Side-chain chemistry at a nanobody interface with a CDI immunity protein

A binder at this site must cover aromatic and aliphatic side chains while also satisfying the amides, charges and exposed backbone that lie among them. Burying the first group is generally favorable, whereas burying the second without partners is costly. The target is a CDI immunity protein domain-containing protein from Myxococcaceae, possibly a single domain of it, and the binder is a nanobody. All structures and binding effects here are inferred by computation, not observed.

Target sequence: MPRLSLVSDRDRLFPVQAFFNAINASEFVDTYRNLLNGIGYGFEGILSCEFPGSLDPWEERFDGVRFSIYEEEVIVDYSVFVRFALTWAQAHVKAWPEDKAELEAILKDLPGYLGL

Starting nanobody: QVQLVESGGGLVQAGGSLRLSCAASGLISNISMVGWFRQAPGKEREFVAAIFGNGSIDYADSVKGRFTISRDNSKNTQYLQMNSLKPEDTAVYYCAALRFSFSGSSKSTAYWGQGTQVTVSS

Numbering is sequential along each chain and follows no antibody scheme. Initially, the binder's CDR1 and CDR2 loops meet the target around Asn21 and Ala22, CDR3 reaches the strand carrying Tyr41, Gly42 and Phe43, and the framework covers target Tyr70. Each variant is made from the working design, the best so far, and compared with it.

The first variant is p.Ile57Leu, in CDR2, where the isoleucine only grazes target Arg3. The modelled interaction is essentially unchanged, and Ile57 stays. Leu57 forms a backbone hydrogen bond to Arg3, but exchanging these isomers apparently matters little where the side chain is so lightly engaged.

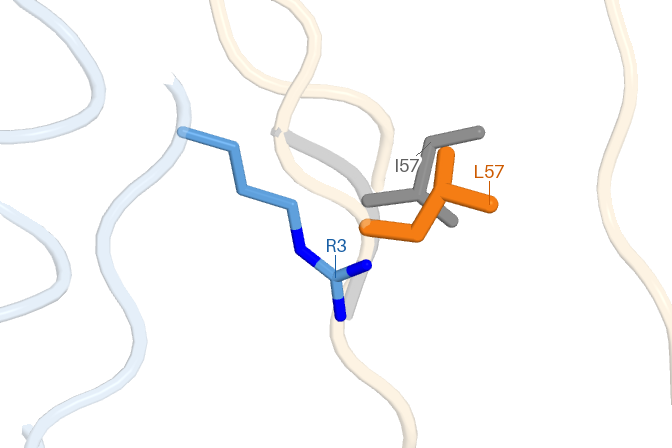
The p.Ile57Leu substitution beside target Arg3, with the old side chain gray, the new one orange and the target blue. These views use one predicted model apiece and draw its polar contacts as dashes; the discussion ignores those that don't recur across predictions.

In p.Asn54Arg/p.Leu98Tyr, two loops change. Asn54 of CDR2 touches target Met1 and hydrogen-bonds to Asn21 through both backbone and side chain, while Leu98 of CDR3 rests against target Phe43 and Ile46. The modelled interaction gets weaker, and neither substitution is kept. No reliable pose emerges, so contacts cannot explain the loss or assign it to either position.

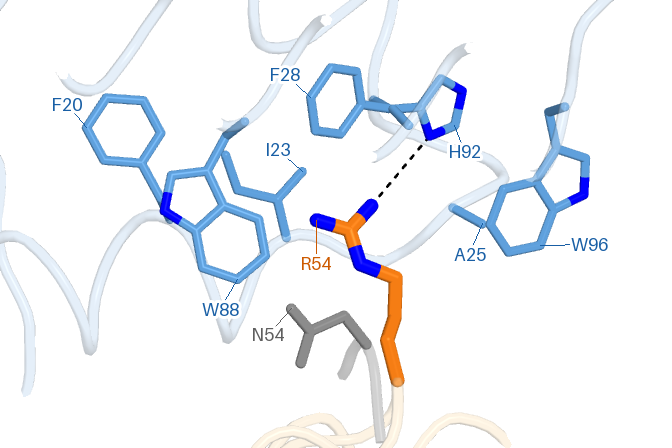
The p.Asn54Arg substitution with target residues including Phe20, Ile23 and Trp88.

The variant p.Phe100Leu/p.Phe102Leu replaces two CDR3 rings. Phe100 lies against target Phe19, Ala22, Tyr41 and Phe43, and Phe102 against Glu27. The modelled interaction becomes much stronger, and this variant becomes the working design. Leu100 contacts target Phe19, Ala22 and Leu47, and Leu102 contacts Asn34 and Tyr41. Binder Ser101 and Ser103 gain backbone hydrogen bonds to target Gly42 and Gly40, and binder Asp58 gains a salt bridge to Arg10, although Ser108 loses its contact with target Phe43. The smaller side chains may let CDR3 settle along the target strand, but their separate contributions are unresolved here.

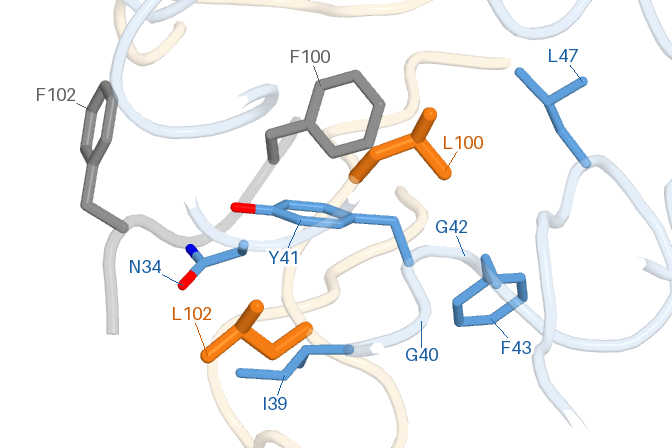
The p.Phe100Leu/p.Phe102Leu pair with target Asn34, Ile39 to Phe43, and Leu47.

With p.Asn54Asp, an acid of similar shape replaces the CDR2 amide that bonds to target Asn21. The result is a much weaker modelled interaction, so Asn54 is retained. The pose shifts, Asp54 trades Asn21 for a salt bridge with target Arg3, and binder Phe52 also leaves Asn21. Aspartate lacks the amide's hydrogen-bond donor, and the new charge pair seems a poor replacement for the neutral network.

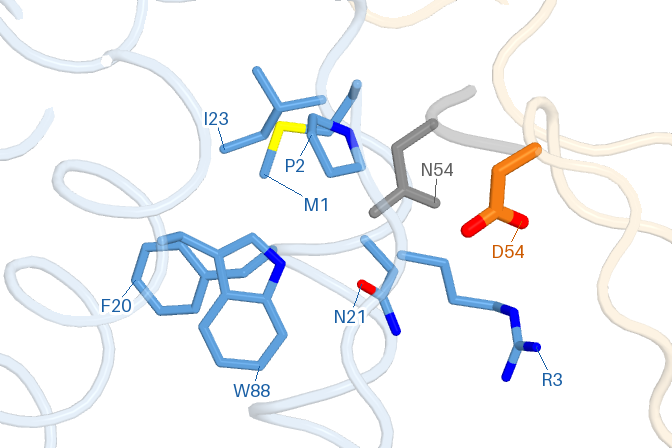
The p.Asn54Asp substitution with target residues including Met1, Arg3 and Asn21.

In CDR1, p.Ser32Asn lengthens a polar residue that, in the working design, simply rests on target Ala22. The modelled interaction gets stronger, and Asn32 is carried forward. It keeps that contact and hydrogen-bonds to the Ala22 backbone, as serine did in the starting design. The longer amide probably reaches this partner more readily, outweighing a bond lost between binder Ser103 and target Glu50.

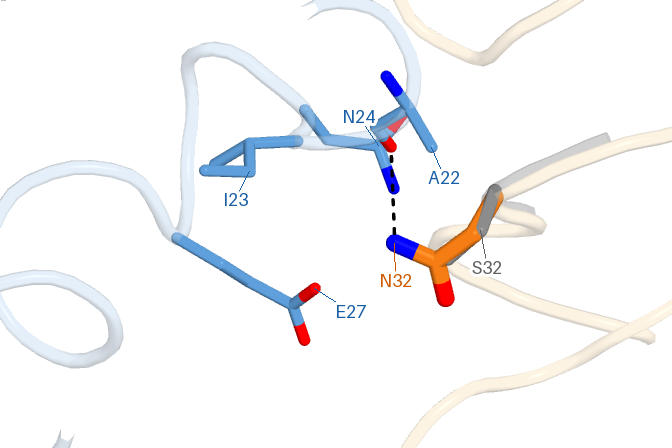
The p.Ser32Asn substitution with target Ala22, Ile23, Asn24 and Glu27.

The substitution p.Leu102Phe returns a ring to CDR3, where leucine now touches target Asn34, Ile39 and Tyr41. This weakens the modelled interaction, and Leu102 remains. Phe102 keeps those neighbors and adds target Thr31, while binder Leu100 and Ser103 also gain contacts, so the contacts do not explain the result. The comparison does isolate a predicted preference for leucine at position 102.

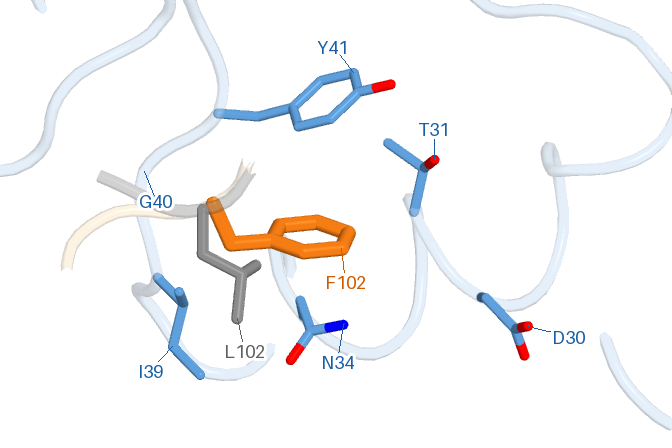
The p.Leu102Phe substitution with target residues including Thr31, Asn34, Ile39 and Tyr41.

The pair p.Asn32Val/p.Gly53Asn alters two residues that bond to target backbone, Asn32 at Ala22 and Gly53 of CDR2 at Asn21. The modelled interaction is far weaker, and the pair is discarded. The binder cannot be placed with confidence. Valine has no side-chain hydrogen-bonding group and asparagine might crowd position 53, but both explanations are conjecture.

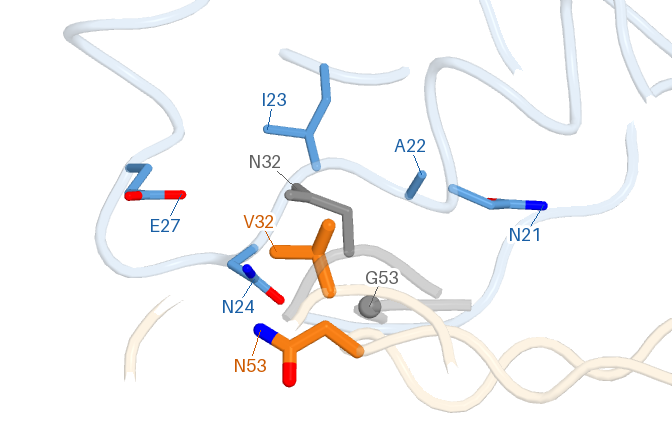
The p.Asn32Val/p.Gly53Asn pair laid onto the working design's pose, with target Asn21 to Asn24 and Glu27.

In p.Asn54Ile/p.Asp58Val, branched hydrocarbons replace two polar CDR2 residues. Asn54 engages target Met1 and Asn21, while Asp58 touches target Phe14, hydrogen-bonds to Tyr70 and lies near the like charge of Asp9. A large weakening of the modelled interaction follows, leaving the working design unchanged. Without a trustworthy pose, the loss of polar bonds at either position is only a plausible cause.

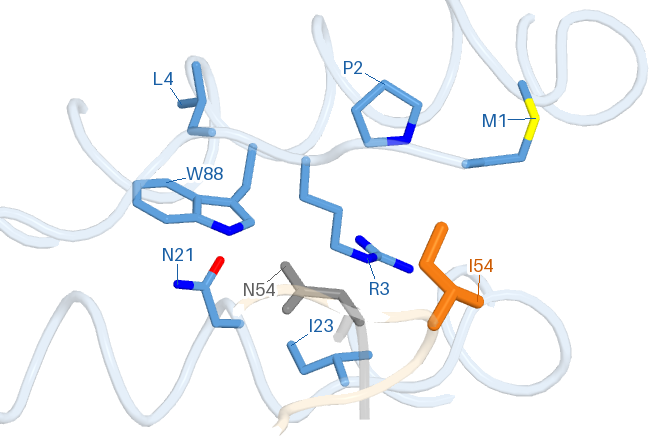
The p.Asn54Ile substitution with target residues including Met1, Asn21 and Trp88.

Also in CDR2, p.Gly55Ile/p.Ser56Gln changes a glycine with no persistent target contact and a serine that touches target Arg3 and hydrogen-bonds to Asn21. The modelled interaction gets much weaker, and both original residues stay. Ile55 reaches Arg3 and Gln56 still bonds to Asn21. Despite some gains elsewhere, binder Phe52 and Gly53 lose their contacts with Asn21, and Ile31 loses its backbone bond to target Asn24. The added bulk, or the loss of glycine's flexibility, may unseat the loop.

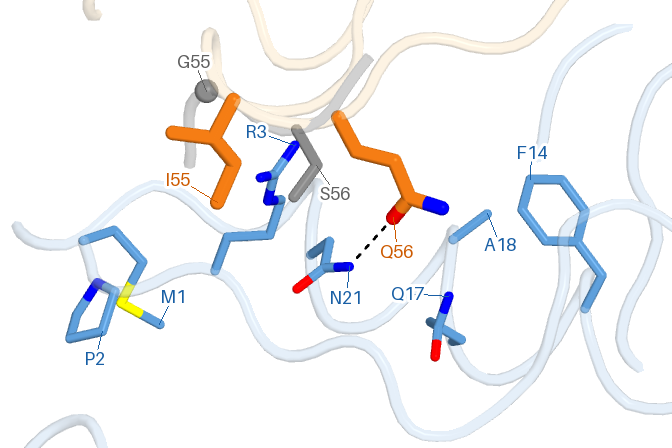
The p.Gly55Ile/p.Ser56Gln pair with target residues including Arg3, Phe14 and Asn21.

The variant p.Asn30Tyr/p.Asn32Leu exchanges two CDR1 amides. Asn30 hydrogen-bonds to target Asn24, Ser26 and Glu27, and Asn32 to the backbone of Ala22. Here the modelled interaction weakens greatly, and the variant is set aside. Its binding geometry is uncertain, though larger, more hydrophobic side chains would be expected to suit this polar patch poorly.

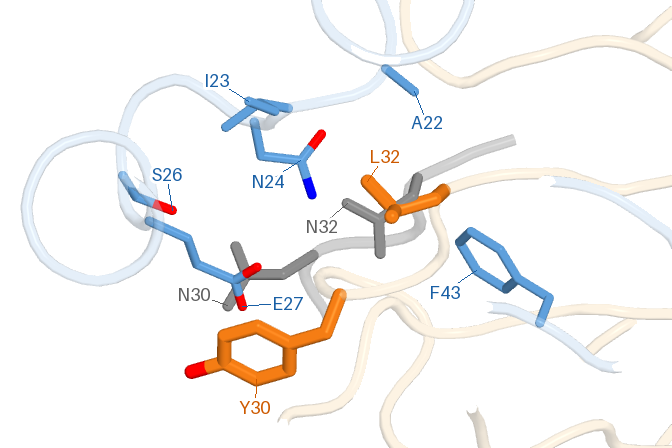
The p.Asn30Tyr/p.Asn32Leu pair with target residues including Ala22, Asn24, Ser26 and Glu27.

With p.Ser56Leu/p.Thr109Trp, the serine beside target Arg3 and Asn21 changes along with a CDR3 threonine that just brushes target Phe43. The modelled interaction is much weaker, so neither is adopted. Leu56 touches target Leu6 and Asn21 but lacks serine's hydrogen bond, and Trp109 remains marginal to Phe43. The missing bond may matter, although the tryptophan could contribute too.

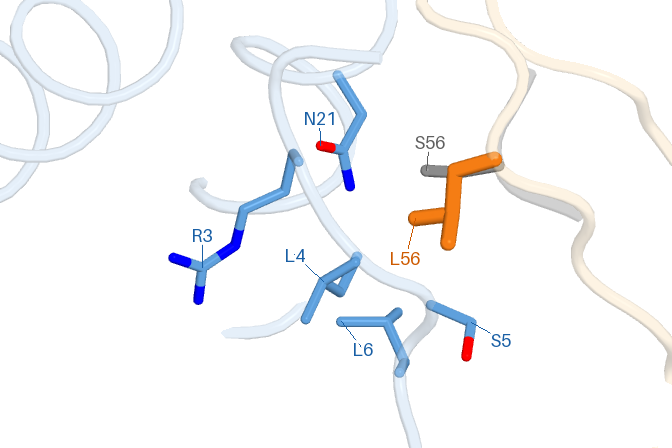
The p.Ser56Leu substitution with target Arg3 to Leu6 and Asn21.

Two glycines enter in p.Asn32Gly/p.Leu100Gly, where Asn32 bonds to target Ala22 and Leu100 sits against target Phe19, Gly42 and Leu47. The modelled interaction weakens sharply, and the working design stands. Both glycines make only glancing contact. Binder Asn30 exchanges its bonds to target Asn24 and Ser26 for one to Tyr41, and binder Arg99 loses a salt bridge to Glu27. Vacated space and looser loops are likely causes, in unknown proportion between the positions.

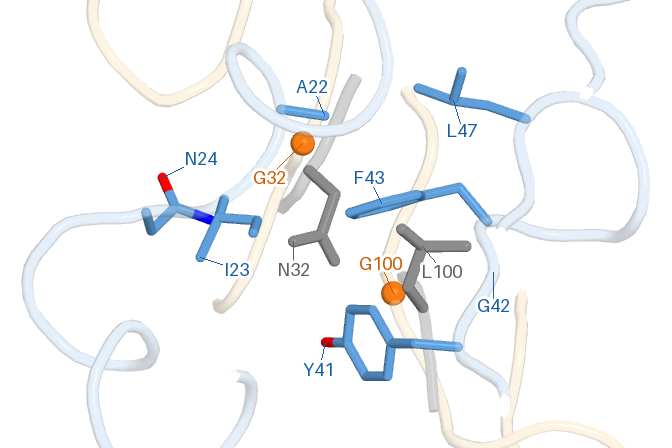
The p.Asn32Gly/p.Leu100Gly pair with target Ala22 to Asn24, Tyr41 to Phe43, and Leu47.

In p.Asn32Tyr/p.Tyr59Asn, the amide facing target Ala22 changes together with a CDR2 tyrosine whose backbone bonds to target Arg10. This gives a far weaker modelled interaction and is not carried forward. No dependable arrangement of the complex is found. A ring may be too large at position 32, but an effect of removing Tyr59 cannot be excluded.

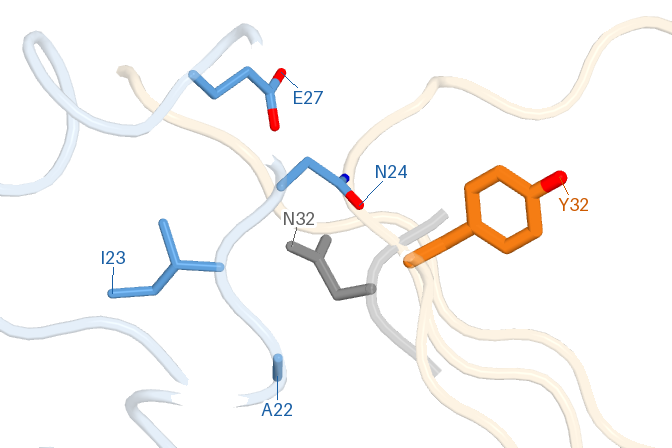
The p.Asn32Tyr substitution laid onto the working design's pose, with target Ala22 to Asn24 and Glu27.

The single substitution p.Ser56Arg puts a long, positive side chain where serine touches target Arg3 and bonds to Asn21. The modelled interaction gets weaker, and Ser56 is kept. Arg56 still touches Asn21 but loses the hydrogen bond and the Arg3 contact. Farther away, binder Trp112 gains target Ile46, while CDR3 loses links to Ile39 and Gly42. Taken with the glutamine and leucine variants, this suggests that position 56 benefits from being small as well as polar.

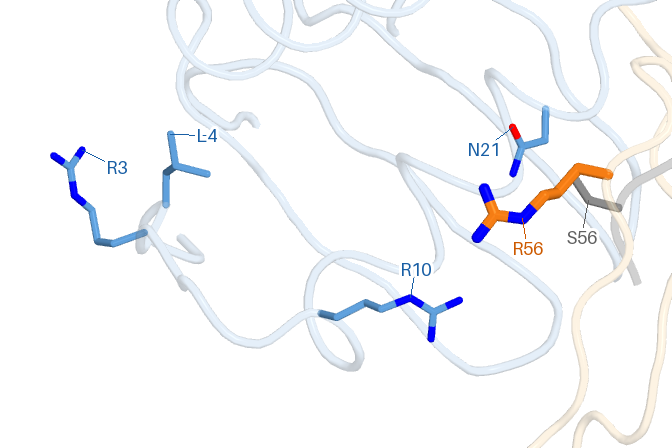
The p.Ser56Arg substitution with target Arg3, Leu4, Arg10 and Asn21.

The variant p.Asn54Arg/p.Ser108Gly changes the amide bonded to target Asn21 and a CDR3 serine that bonds to the target's Gly42 backbone and touches Phe43. The modelled interaction becomes much weaker, and both substitutions are dropped. Arg54 keeps the backbone bond to Asn21 and reaches target Trp88, but the side-chain bond is gone. Gly108 loses the Gly42 bond and scarcely meets Phe43. Either missing hydrogen bond could account for the decline.

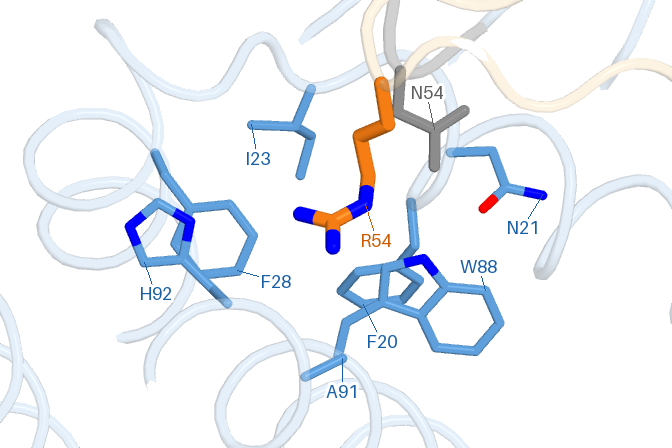
The p.Asn54Arg substitution with target residues including Phe20, Asn21 and Trp88.

In p.Gly53Ala/p.Ala110Leu, two small residues grow. Gly53 of CDR2 pairs with the backbone of target Asn21, and Ala110 of CDR3 touches target Phe43. The modelled interaction gets stronger, and both substitutions enter the working design. Ala53 preserves the backbone bond and adds contacts with target Ala22 and Asn24, while Leu110 spans Phe43 and Ile46. Binder Phe52 gains target Phe14, Leu102 shifts toward target Glu27 and Thr31, and Ile31 loses its bond to target Asn24. Both new side chains plausibly fill spare space, although neither can be credited alone.

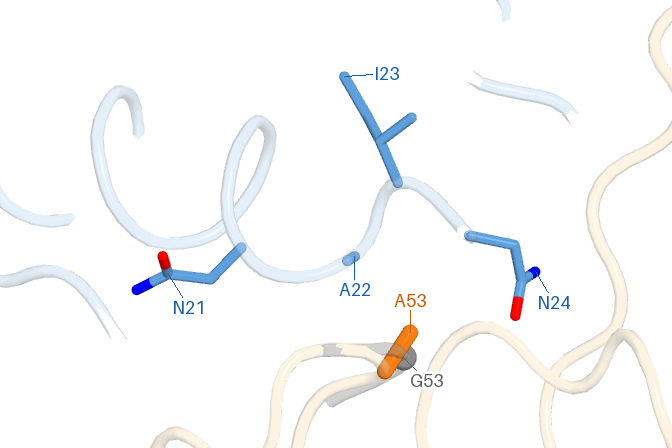
The p.Gly53Ala substitution with target Asn21, Ala22, Ile23 and Asn24.

The best design overall is p.Ser32Asn/p.Gly53Ala/p.Phe100Leu/p.Phe102Leu/p.Ala110Leu. Its interface is predicted with confidence, and its modelled interaction is much stronger than that of the starting nanobody.

Final sequence: QVQLVESGGGLVQAGGSLRLSCAASGLISNINMVGWFRQAPGKEREFVAAIFANGSIDYADSVKGRFTISRDNSKNTQYLQMNSLKPEDTAVYYCAALRLSLSGSSKSTLYWGQGTQVTVSS

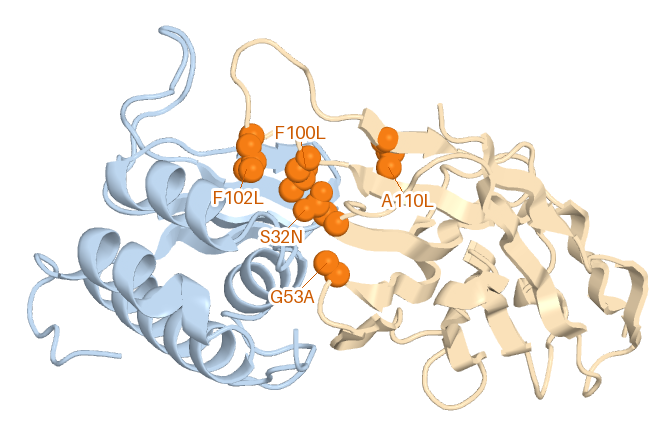
The whole final complex, with the target pale blue, the binder pale orange and side chains that differ from the start as orange spheres.

Around target Asn21 and Ala22, the predictions favor compact, neutral hydrogen-bonding residues on the binder: asparagine at 32 and 54 and serine at 56, each supported by a single-substitution comparison. Alanine fits at 53 while keeping the backbone bond. Along the target surface from Tyr41 to Leu47, they favor leucines at binder positions 98, 100, 102 and 110, although only 102 is tested alone, with Ser108 bonding to the target backbone. The modelled interface also rests on binder Phe52 against the target helix, Phe37 and Phe47 around target Tyr70, Asn30 at the polar loop, and salt bridges from Asp58, Lys64 and Arg99 to target Arg10, Asp9 and Glu27, respectively.

The predictions disfavor aspartate at binder position 54, arginine at 56 and phenylalanine at 102. Less directly, the paired substitutions argue against hydrophobic replacements for the interface amides, bulky residues across positions 53 to 56, and glycine in place of engaged side chains. On this target, they favor added nonpolar contact where it leaves the hydrogen bonds around Asn21 and Ala22 intact.